# Predicted contacts of an antibody Fv on a charged helical face

## Arg20 and its surroundings

Arg20 stood near the middle of the target site, within reach of both antibody chains. The target was a conserved protein from Coprothermobacter, and the sequence used may be only one domain of it. The site lay on helices and was strongly basic, with Lys10, Arg13, Arg14, Arg20 and Arg48, but it also offered acidic Asp16, Glu23 and Glu28 and a greasy spot at Met25. All structures and binding outcomes reported here were computed, none measured. Whether any of these designs truly binds is unknown.

Target sequence: MDSTKDRVLKNLRRIDGQIRGIESMISEGRSCSEILYQIVAAREALKRVGVEIAKQHICQRTSEGEDMEQEIEKIIKIIASLS

The binder was an antibody Fv. Its residues carry the prefix H: (heavy chain) or L: (light chain), numbered sequentially along each chain; residues without a prefix belong to the target.

Starting design: VH: QVQLVQSGAEVKKPGSSVKVSCKASGGKSPVAFIGWVRQAPGQGLEWVGSVGALLGRTNYARKFQGRVTITADKSSNIAYMELTSLRFEDTAVYYCAREAHYPSRADPDLWLAALDVWGQGTTVTVSS VL: QSALTQPPSASGSPGQSVTISCTGTYNDDEDDFYVSWYQQHAGKVPKLMIFEVDRRPSGVPDRFSGSKSGNTASLTVSGLQAEDEADYYCSSYDILDHVIVFGGGTKLTVL

The predicted pose of the binder on its target:
């Protein structure tokens, strides 16, 4: 529970570092393909964070005895849109 | 080659403010991030903060939070550090430096930073 | 923010090797501990000697090398020369808060 929140926040801060790297590459005039590769890497990192948030939410509410069927369907649609 | 040239020495009274400038020139591209480091007489290096020139994002050492403002004017390639409510212990040489952000060799998604080009320093003396 | 501990001094004779340590706090993740090293001659501006633990910028001689083990990074200066006499600072980049932290510095004396 708490370790998942800490992992998510740590990963978001690492993604912020990737965004600073992209800013640096744009300022330095690096090639389009190098910049786009890092954008893709940041997108994949954000997707992983989204999956971790979804797992935390489902696990927490299920352990509290809630029926999550409708919310799981909504979360699956959201995660699918990240592809 | 990128060069960082800083404004001249300042003598200030306690309670006043100082604003130091740092002009980047000579490189093939604009400097993306400028950091500020100070060194009190006979003491070590102490990081003050940094600014990204494109988006204006800042990070400050906790010690200086609330007293320092770091800005960048990307059109002129000049960064500024302003320190307010000056105290005697703020007497130091203040350096600007290019904060180079680079991907880790071990993990290309991990971005690190180092200070690879340094200005000549600006001496700020706080005395009554 | 992490604290970095360096010995206040180190010494060696010409031609010998000297190693300077830089130890992070216990709370630093070993996988996230990345150190840069700066050289500062008396009255001069600092110069980046090593980044990402063991990488040298262009123009830095290969007798300057770096390593780490756990939360301790090391700078080794081999083949000591008189011009190596300077203050040496380690620094780390906090990848979570995006701040830089310096060690207290080590005065290297060449005997």
């Amino acid at each position: 529970m708490d370790s998942t929140k800490d992992r998510v926040l740590k990963n978001l801060r690492r993604i912020d570092g990737q965004i600073r790297g992209i800013e640096s590459m744009i300022s330095e005039g690096r090639s389009c393909s190098e910049i786009l590769y890092q954008i893709v890497a940041a997108r994949e990192a954000l997707k992983r964070v989204g999956v971790e948030i979804a797992k935390q939410h489902i696990c927490q509410r299920t352990s509290e005895g809630e029926d999550m069927e409708q919310e799981i369907e909504k979360i699956i649609k959201i995660i699918a849109s990240l592809s | 080659q990128v060069q960082l040239v800083q404004s001249g020495a300042e003598v200030k009274k306690p309670g006043s403010s100082v604003k130091v400038s740092c002009k980047a020139s000579g490189g093939k591209s604009p400097v993306a991030f400028i950091g500020w480091v100070r060194q009190a007489p006979g003491q070590g290096l102490e990081w003050v903060g940094s600014v990204g020139a494109l988006l204006g994002r800042t990070n400050y050492a906790r010690k200086f939070q609330g007293r320092v403002t770091i800005t960048a004017d990307k059109s002129s390639n000049i960064a500024y550090m302003e320190l307010t409510s000056l105290r005697f212990e703020d007497t130091a040489v203040y350096y600007c430096a290019r904060e180079a952000h680079y991907p880790s060799r071990a993990d290309p998604d991990l971005w690190l930073a180092a200070l690879d080009v340094w200005g000549q320093g600006t001496t700020v003396t706080v005395s009554s | 923010q992490s604290a970095l501990t360096q010995p206040p001094s180190a010494s060696g004779s010409p031609g010998q090797s000297v190693t300077i340590s830089c130890t992070g706090t216990y709370n630093d993740d070993e996988d996230d501990f990345y150190v840069s090293w700066y050289q500062q001659h008396a009255g001069k501006v600092p110069k980046l000697m090593i980044f990402e633990v063991d990488r040298r910028p262009s123009g830095v001689p290969d007798r300057f090398s770096g390593s780490k083990s756990g939360n301790t990074a090391s700078l080794t200066v081999s083949g000591l020369q008189a011009e190596d006499e300077a203050d040496y600072y380690c620094s780390s980049y906090d990848i979570l808060d995006h701040v830089i932290v310096f060690g207290g510095g080590t005065k290297l004396t060449v005997l």

In the starting model, H:Phe33, H:Arg57, H:Asn59, H:His101 and L:His98 all met Arg20. H:Trp111 covered Gly17, Gln18, Gly21, Met25 and Gln38, while L:Asp29 and L:Asp32 formed salt bridges with Lys10. This design was the first incumbent.

## Heavy-chain loops over Arg14, Arg20 and Glu28

The first candidate carried H:S29T/H:G52P/H:L110R. In CDR-H1, H:Ser29 had packed against Glu28; H:Gly52 in CDR-H2 and H:Leu110 in CDR-H3 had only grazed Glu23 and Arg14. The combination was predicted to diminish binding greatly, and the incumbent stayed. The model did not settle on a trustworthy pose, so no new contacts could be read. An arginine brought near Arg14 may have caused charge repulsion, but the three swaps were not separated.

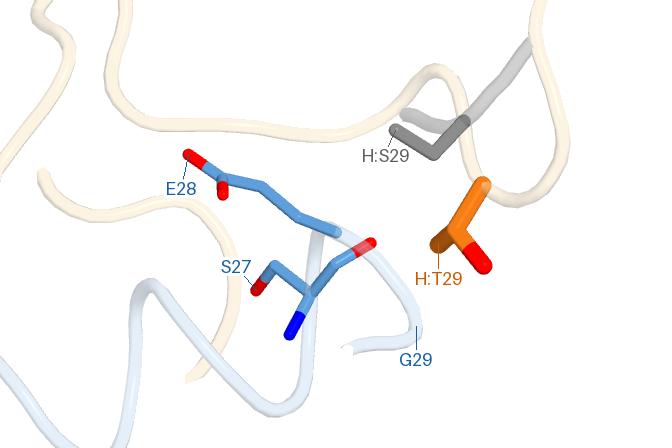
H:S29T, with the old side chain in gray, the new one in orange and target residues Ser27, Glu28 and Gly29 in blue. Throughout, dashed lines are the polar contacts of just the one model drawn; the text counts only contacts that most of the models share.

Next came H:S29G/H:R57Y/H:W111F. H:Ser29 had packed on Glu28, H:Arg57 had paired with Asp16 while lying against Arg20, and H:Trp111 had combined its broad packing with a hydrogen bond to Gln38. Binding was predicted to diminish, so the incumbent was kept. H:Gly29 only brushed Ser27, H:Tyr57 kept Arg20 but not the Asp16 salt bridge, and H:Phe111 kept the packing without the hydrogen bond. Lost polar contacts probably contributed, though which swap mattered most was unresolved.

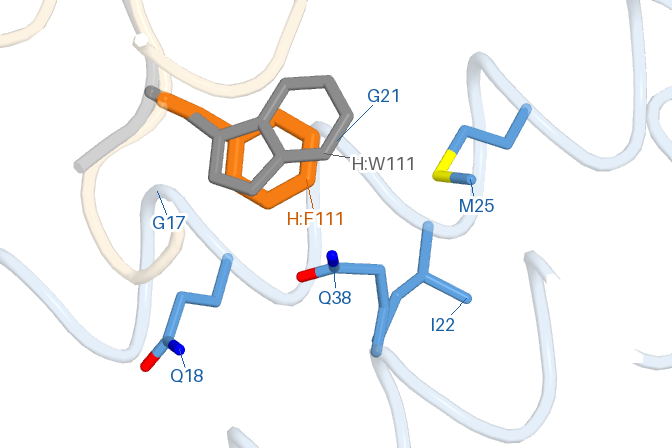
H:W111F beside target residues Gly17, Gln18, Gly21, Ile22, Met25 and Gln38.

The next candidate had a single swap, H:L110Y, at the CDR-H3 leucine that had lightly touched Arg14. It too was predicted to diminish binding, and was not carried forward. H:Tyr110 actually packed more fully on Arg14, so the contacts did not explain the result.

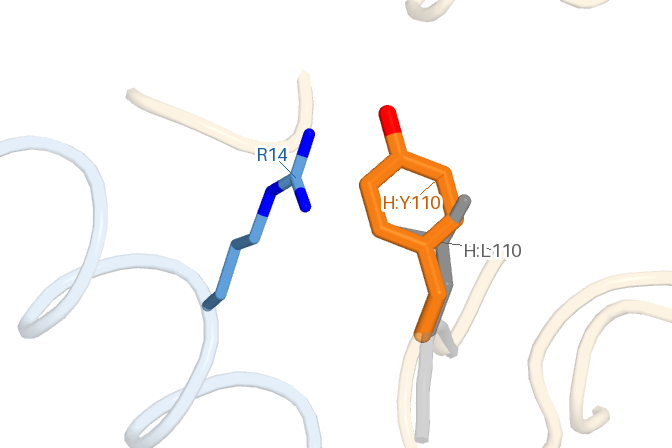
H:L110Y beside target residue Arg14.

H:R57Y was then tried alone, replacing the CDR-H2 arginine that bridged to Asp16 and sat close to the like-charged Arg20. The model expected weaker binding, and the incumbent stood. H:Tyr57 still packed on Arg20, and H:Asp109 gained a salt bridge with Arg48, but the pairing with Asp16 was gone. Tyrosine carries no positive charge to offer that acid, which is the likely reason.

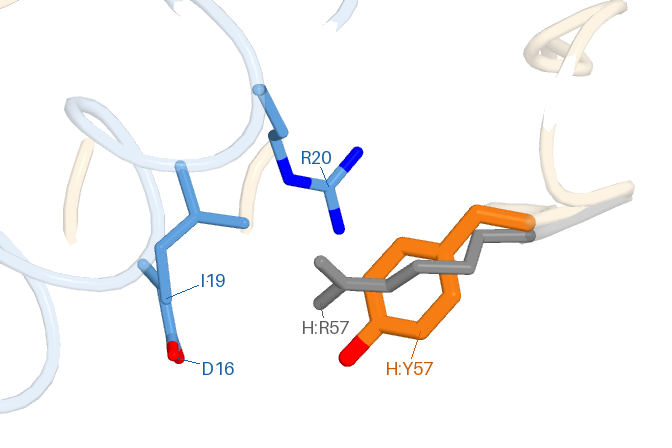
H:R57Y beside target residues Asp16, Ile19 and Arg20.

## CDR-H3 against Gly17, Arg20 and Arg48

H:H101W changed a CDR-H3 histidine that had packed on Arg20. This swap was predicted to boost binding, and it became part of the new incumbent. H:Trp101 packed on both Gly17 and Arg20, and H:Asp109 now formed a salt bridge with Arg48, although H:Asn59 lost its hydrogen bond to Arg20. The larger aromatic surface probably suited this spot.

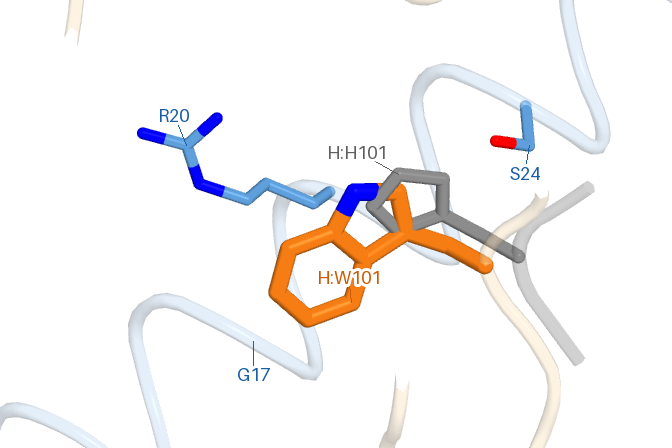
H:H101W beside target residues Gly17, Arg20 and Ser24.

On that background, H:P30S/H:R57H/H:L110W was modelled. H:Pro30 had made a backbone hydrogen bond to Ser27, H:Arg57 had held Asp16, and H:Leu110 had packed on Arg14. The trio was predicted to diminish binding, leaving the incumbent unchanged. H:Ser30 merely brushed Ser27, H:His57 had no steady target contact, and H:Trp110 still packed on Arg14. Losing the Asp16 salt bridge was a plausible part of the cause, in line with H:R57Y alone.

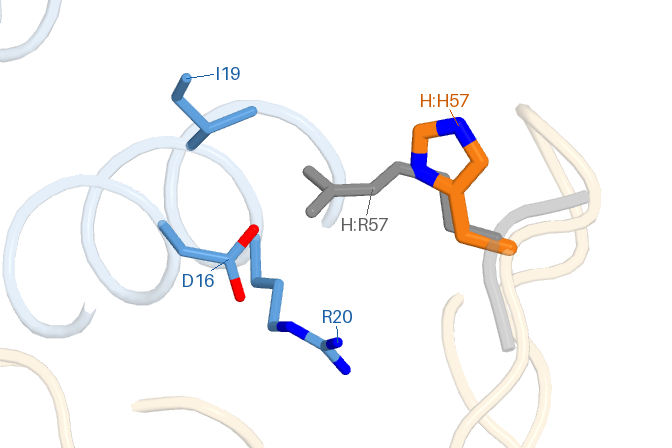
H:R57H beside target residues Asp16, Ile19 and Arg20.

Another triple, H:F33H/H:D109N/H:L110Q, altered a CDR-H1 phenylalanine packed on Arg20 and Glu23, the aspartate bridged to Arg48, and the leucine on Arg14. Again the prediction was diminished binding, and none of the swaps was kept. H:His33 added hydrogen bonds to Glu23 and Ser24, and H:Asn109 bonded to Gln38 and, through its backbone, to Gln18. However, H:Gln110 hardly met Arg14, and the salt bridges to Arg48 and, from H:Asp107, to Arg14 disappeared. The new hydrogen bonds may not have repaid that lost charge pairing.

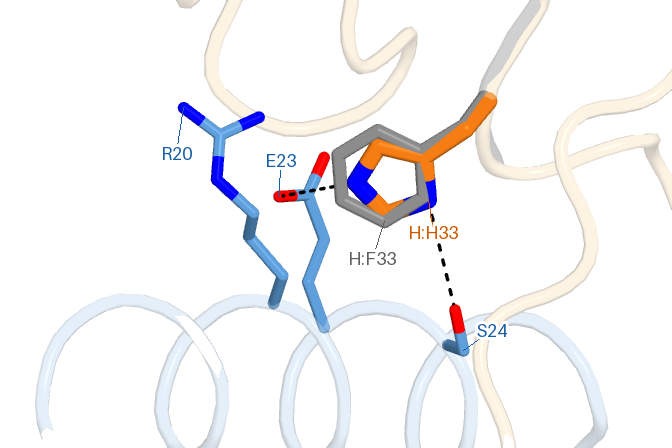
H:F33H beside target residues Arg20, Glu23 and Ser24.

H:D109T tested the Arg48 partner by itself. The swap was predicted to diminish binding, so H:Asp109 remained in the incumbent. H:Thr109 made only slight contact with Arg14 and Gln18. Being uncharged, it could not replace the salt bridge, the likeliest explanation.

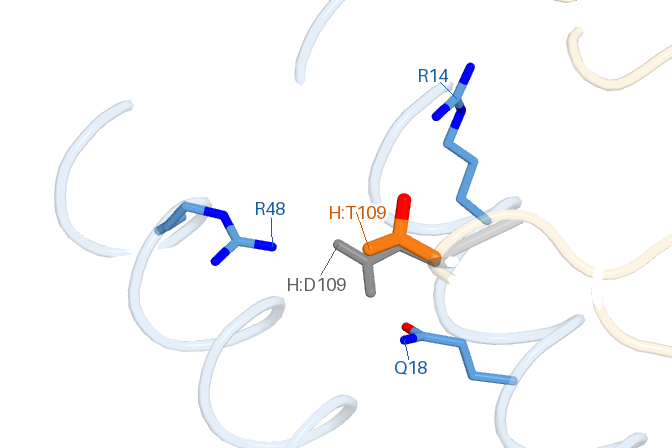
H:D109T beside target residues Arg14, Gln18 and Arg48.

## The light-chain edge and CDR-H1

L:H98Q replaced a CDR-L3 histidine that had packed on Arg13, Asp16 and Arg20 and hydrogen-bonded to the latter two. It was predicted to boost binding and was carried forward. L:Gln98 hydrogen-bonded to Arg13 and Asp16 and packed on Arg13, while H:Asn59 regained its bond to Arg20. Since other contacts were given up in exchange, the contact changes did not clearly account for the gain.

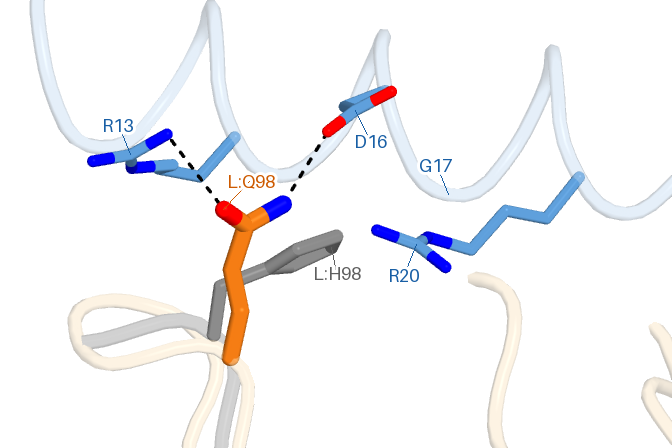
L:H98Q beside target residues Arg13, Asp16, Gly17 and Arg20.

The following candidate combined H:S29H/H:A32P/L:L96M. H:Ser29 had packed on Glu28, H:Ala32 on Ser24, and L:Leu96 on Lys10, with a backbone hydrogen bond to Arg13. Predicted binding was essentially unchanged, and the incumbent was retained. H:His29 reached Ser27 as well as Glu28, H:Pro32 touched Ser24 and Ser27, and L:Met96 extended to Leu9. These added contacts brought no predicted benefit as a set, and the model does not show why.

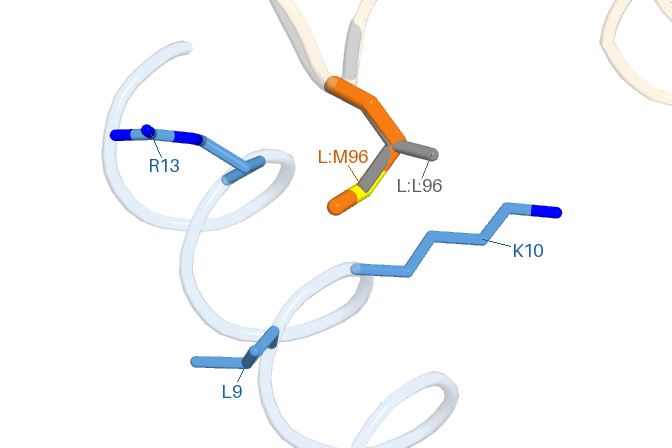
L:L96M beside target residues Leu9, Lys10 and Arg13.

H:W101H/H:D109G/L:Q98H put histidine back at two positions and removed the acid facing Arg48. Before the change, H:Trp101 had covered Gly17 and Arg20, and L:Gln98 had bonded to Arg13 and Asp16. The set was predicted to diminish binding by a large margin and was dropped. H:His101 kept only Arg20, H:Gly109 offered just a backbone hydrogen bond to Gln18, and L:His98 bonded to Asp16 and the backbone of Arg13. Less aromatic surface and a missing salt bridge probably both counted, in unknown proportion.

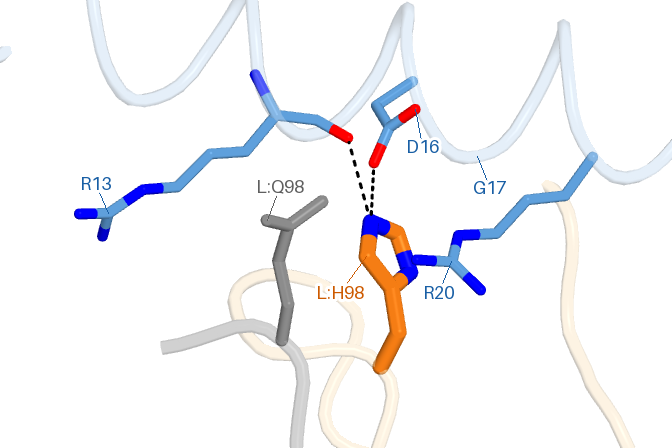
L:Q98H beside target residues Arg13, Asp16, Gly17 and Arg20.

H:A32P/H:P103Q/L:L96M changed H:Ala32 on Ser24, H:Pro103, which had no steady target contact, and L:Leu96 on Lys10. Together they were predicted to boost binding, and all three entered the incumbent. H:Pro32 packed on Ser24 and Ser27, H:Gln103 barely reached Gln38, and L:Met96 spread over Leu9, Lys10 and Arg13 while keeping its backbone hydrogen bond to Arg13. The wider nonpolar contact may have helped, but no single swap could be credited.

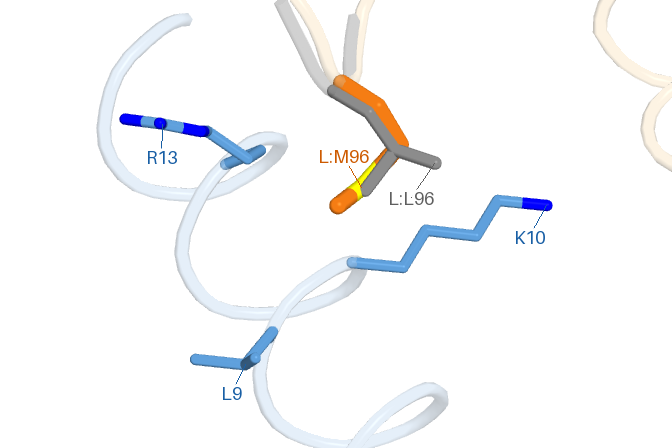
L:L96M beside target residues Leu9, Lys10 and Arg13.

## The heavy-chain centre from Glu23 to Arg48

H:S29N/H:L55H/H:W101D replaced a serine grazing Ser27 and Glu28, a leucine packed on Glu23, and the tryptophan on Gly17 and Arg20. Binding was predicted to diminish, and the incumbent held. H:Asn29 bonded to the backbone of Glu28, and H:Asp101 gained a salt bridge with Arg20 and a hydrogen bond to Ser24, but H:His55 only skimmed Glu23. Lost nonpolar and aromatic packing may have outweighed the new polar contacts.

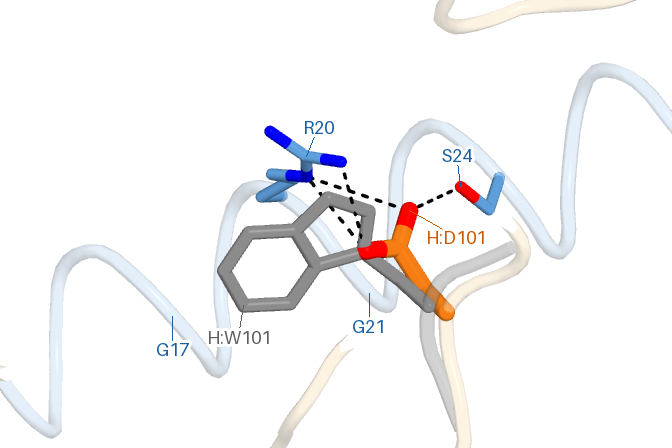
H:W101D beside target residues Gly17, Arg20, Gly21 and Ser24.

In H:F33Y/H:D109Q/L:D31M, the old residues were the phenylalanine on Arg20 and Glu23, the aspartate bridged to Arg48, and a CDR-L1 aspartate just touching Lys10. The model again predicted diminished binding; nothing was carried forward. H:Tyr33 added a hydrogen bond to Glu23, H:Gln109 kept a hydrogen bond to Arg48 but no salt bridge, and L:Met31 lost steady contact. Reduced negative charge near basic residues was a reasonable, unisolated cause.

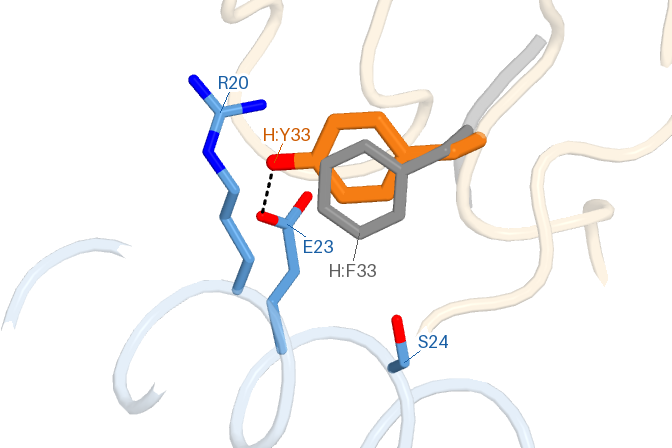
H:F33Y beside target residues Arg20, Glu23 and Ser24.

H:P32L/H:W101T/H:D109G altered the proline on Ser24 and Ser27, the tryptophan on Gly17 and Arg20, and the aspartate on Arg48. The candidate was predicted to diminish binding, so the incumbent survived. H:Leu32 packed on Glu23 and Ser27, H:Thr101 kept only Arg20, and H:Gly109 barely touched Arg14 and Gln18. The smaller side chain at 101 and the missing charge at 109 probably contributed.

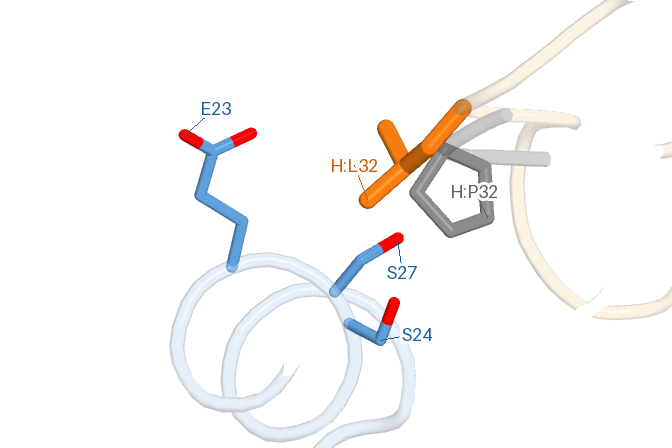
H:P32L beside target residues Glu23, Ser24 and Ser27.

## The assembled interface

The best design overall carried H:A32P, H:H101W, H:P103Q, L:L96M and L:H98Q. It was predicted to boost binding greatly relative to the start, with moderate confidence in the modelled interface.

Final design: VH: QVQLVQSGAEVKKPGSSVKVSCKASGGKSPVPFIGWVRQAPGQGLEWVGSVGALLGRTNYARKFQGRVTITADKSSNIAYMELTSLRFEDTAVYYCAREAWYQSRADPDLWLAALDVWGQGTTVTVSS VL: QSALTQPPSASGSPGQSVTISCTGTYNDDEDDFYVSWYQQHAGKVPKLMIFEVDRRPSGVPDRFSGSKSGNTASLTVSGLQAEDEADYYCSSYDIMDQVIVFGGGTKLTVL

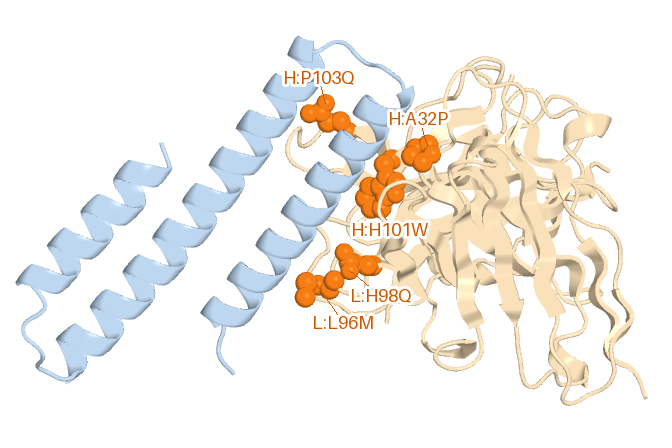
The whole final complex, with the target in pale blue, the binder in pale orange and side chains that differ from the start as orange spheres.

## What this target wants from a binder

The predictions favored matching charges around a packed centre. H:109 needed an acid for Arg48: threonine alone was unfavorable, and asparagine, glutamine and glycine appeared only in unfavorable sets. H:57 needed a positive charge for Asp16, since tyrosine alone lost ground and histidine did so in company. H:Asp107 facing Arg14, and L:Asp29 and L:Asp32 facing Lys10, fit the same pattern but were never swapped themselves.

At H:101, over Gly17 and Arg20, a large aromatic side chain was favored; tryptophan beat histidine directly, while aspartate and threonine fell short only in combinations. L:98 favored neutral, polar glutamine over histidine beside Arg13 and Asp16. H:Pro32, H:Gln103 and L:Met96 were favored as a group, so their separate value remains open.

Leucine was the safest choice at H:110: tyrosine alone was unfavorable despite more contact with Arg14, and arginine, tryptophan and glutamine appeared only in unfavorable sets. Keeping H:Phe33, H:Leu55 and H:Trp111 was also favored, though their replacements were never tested alone. The main things to avoid were removing the charge at H:57 or H:109, shrinking H:101, and assuming that an extra contact or hydrogen bond means better predicted binding.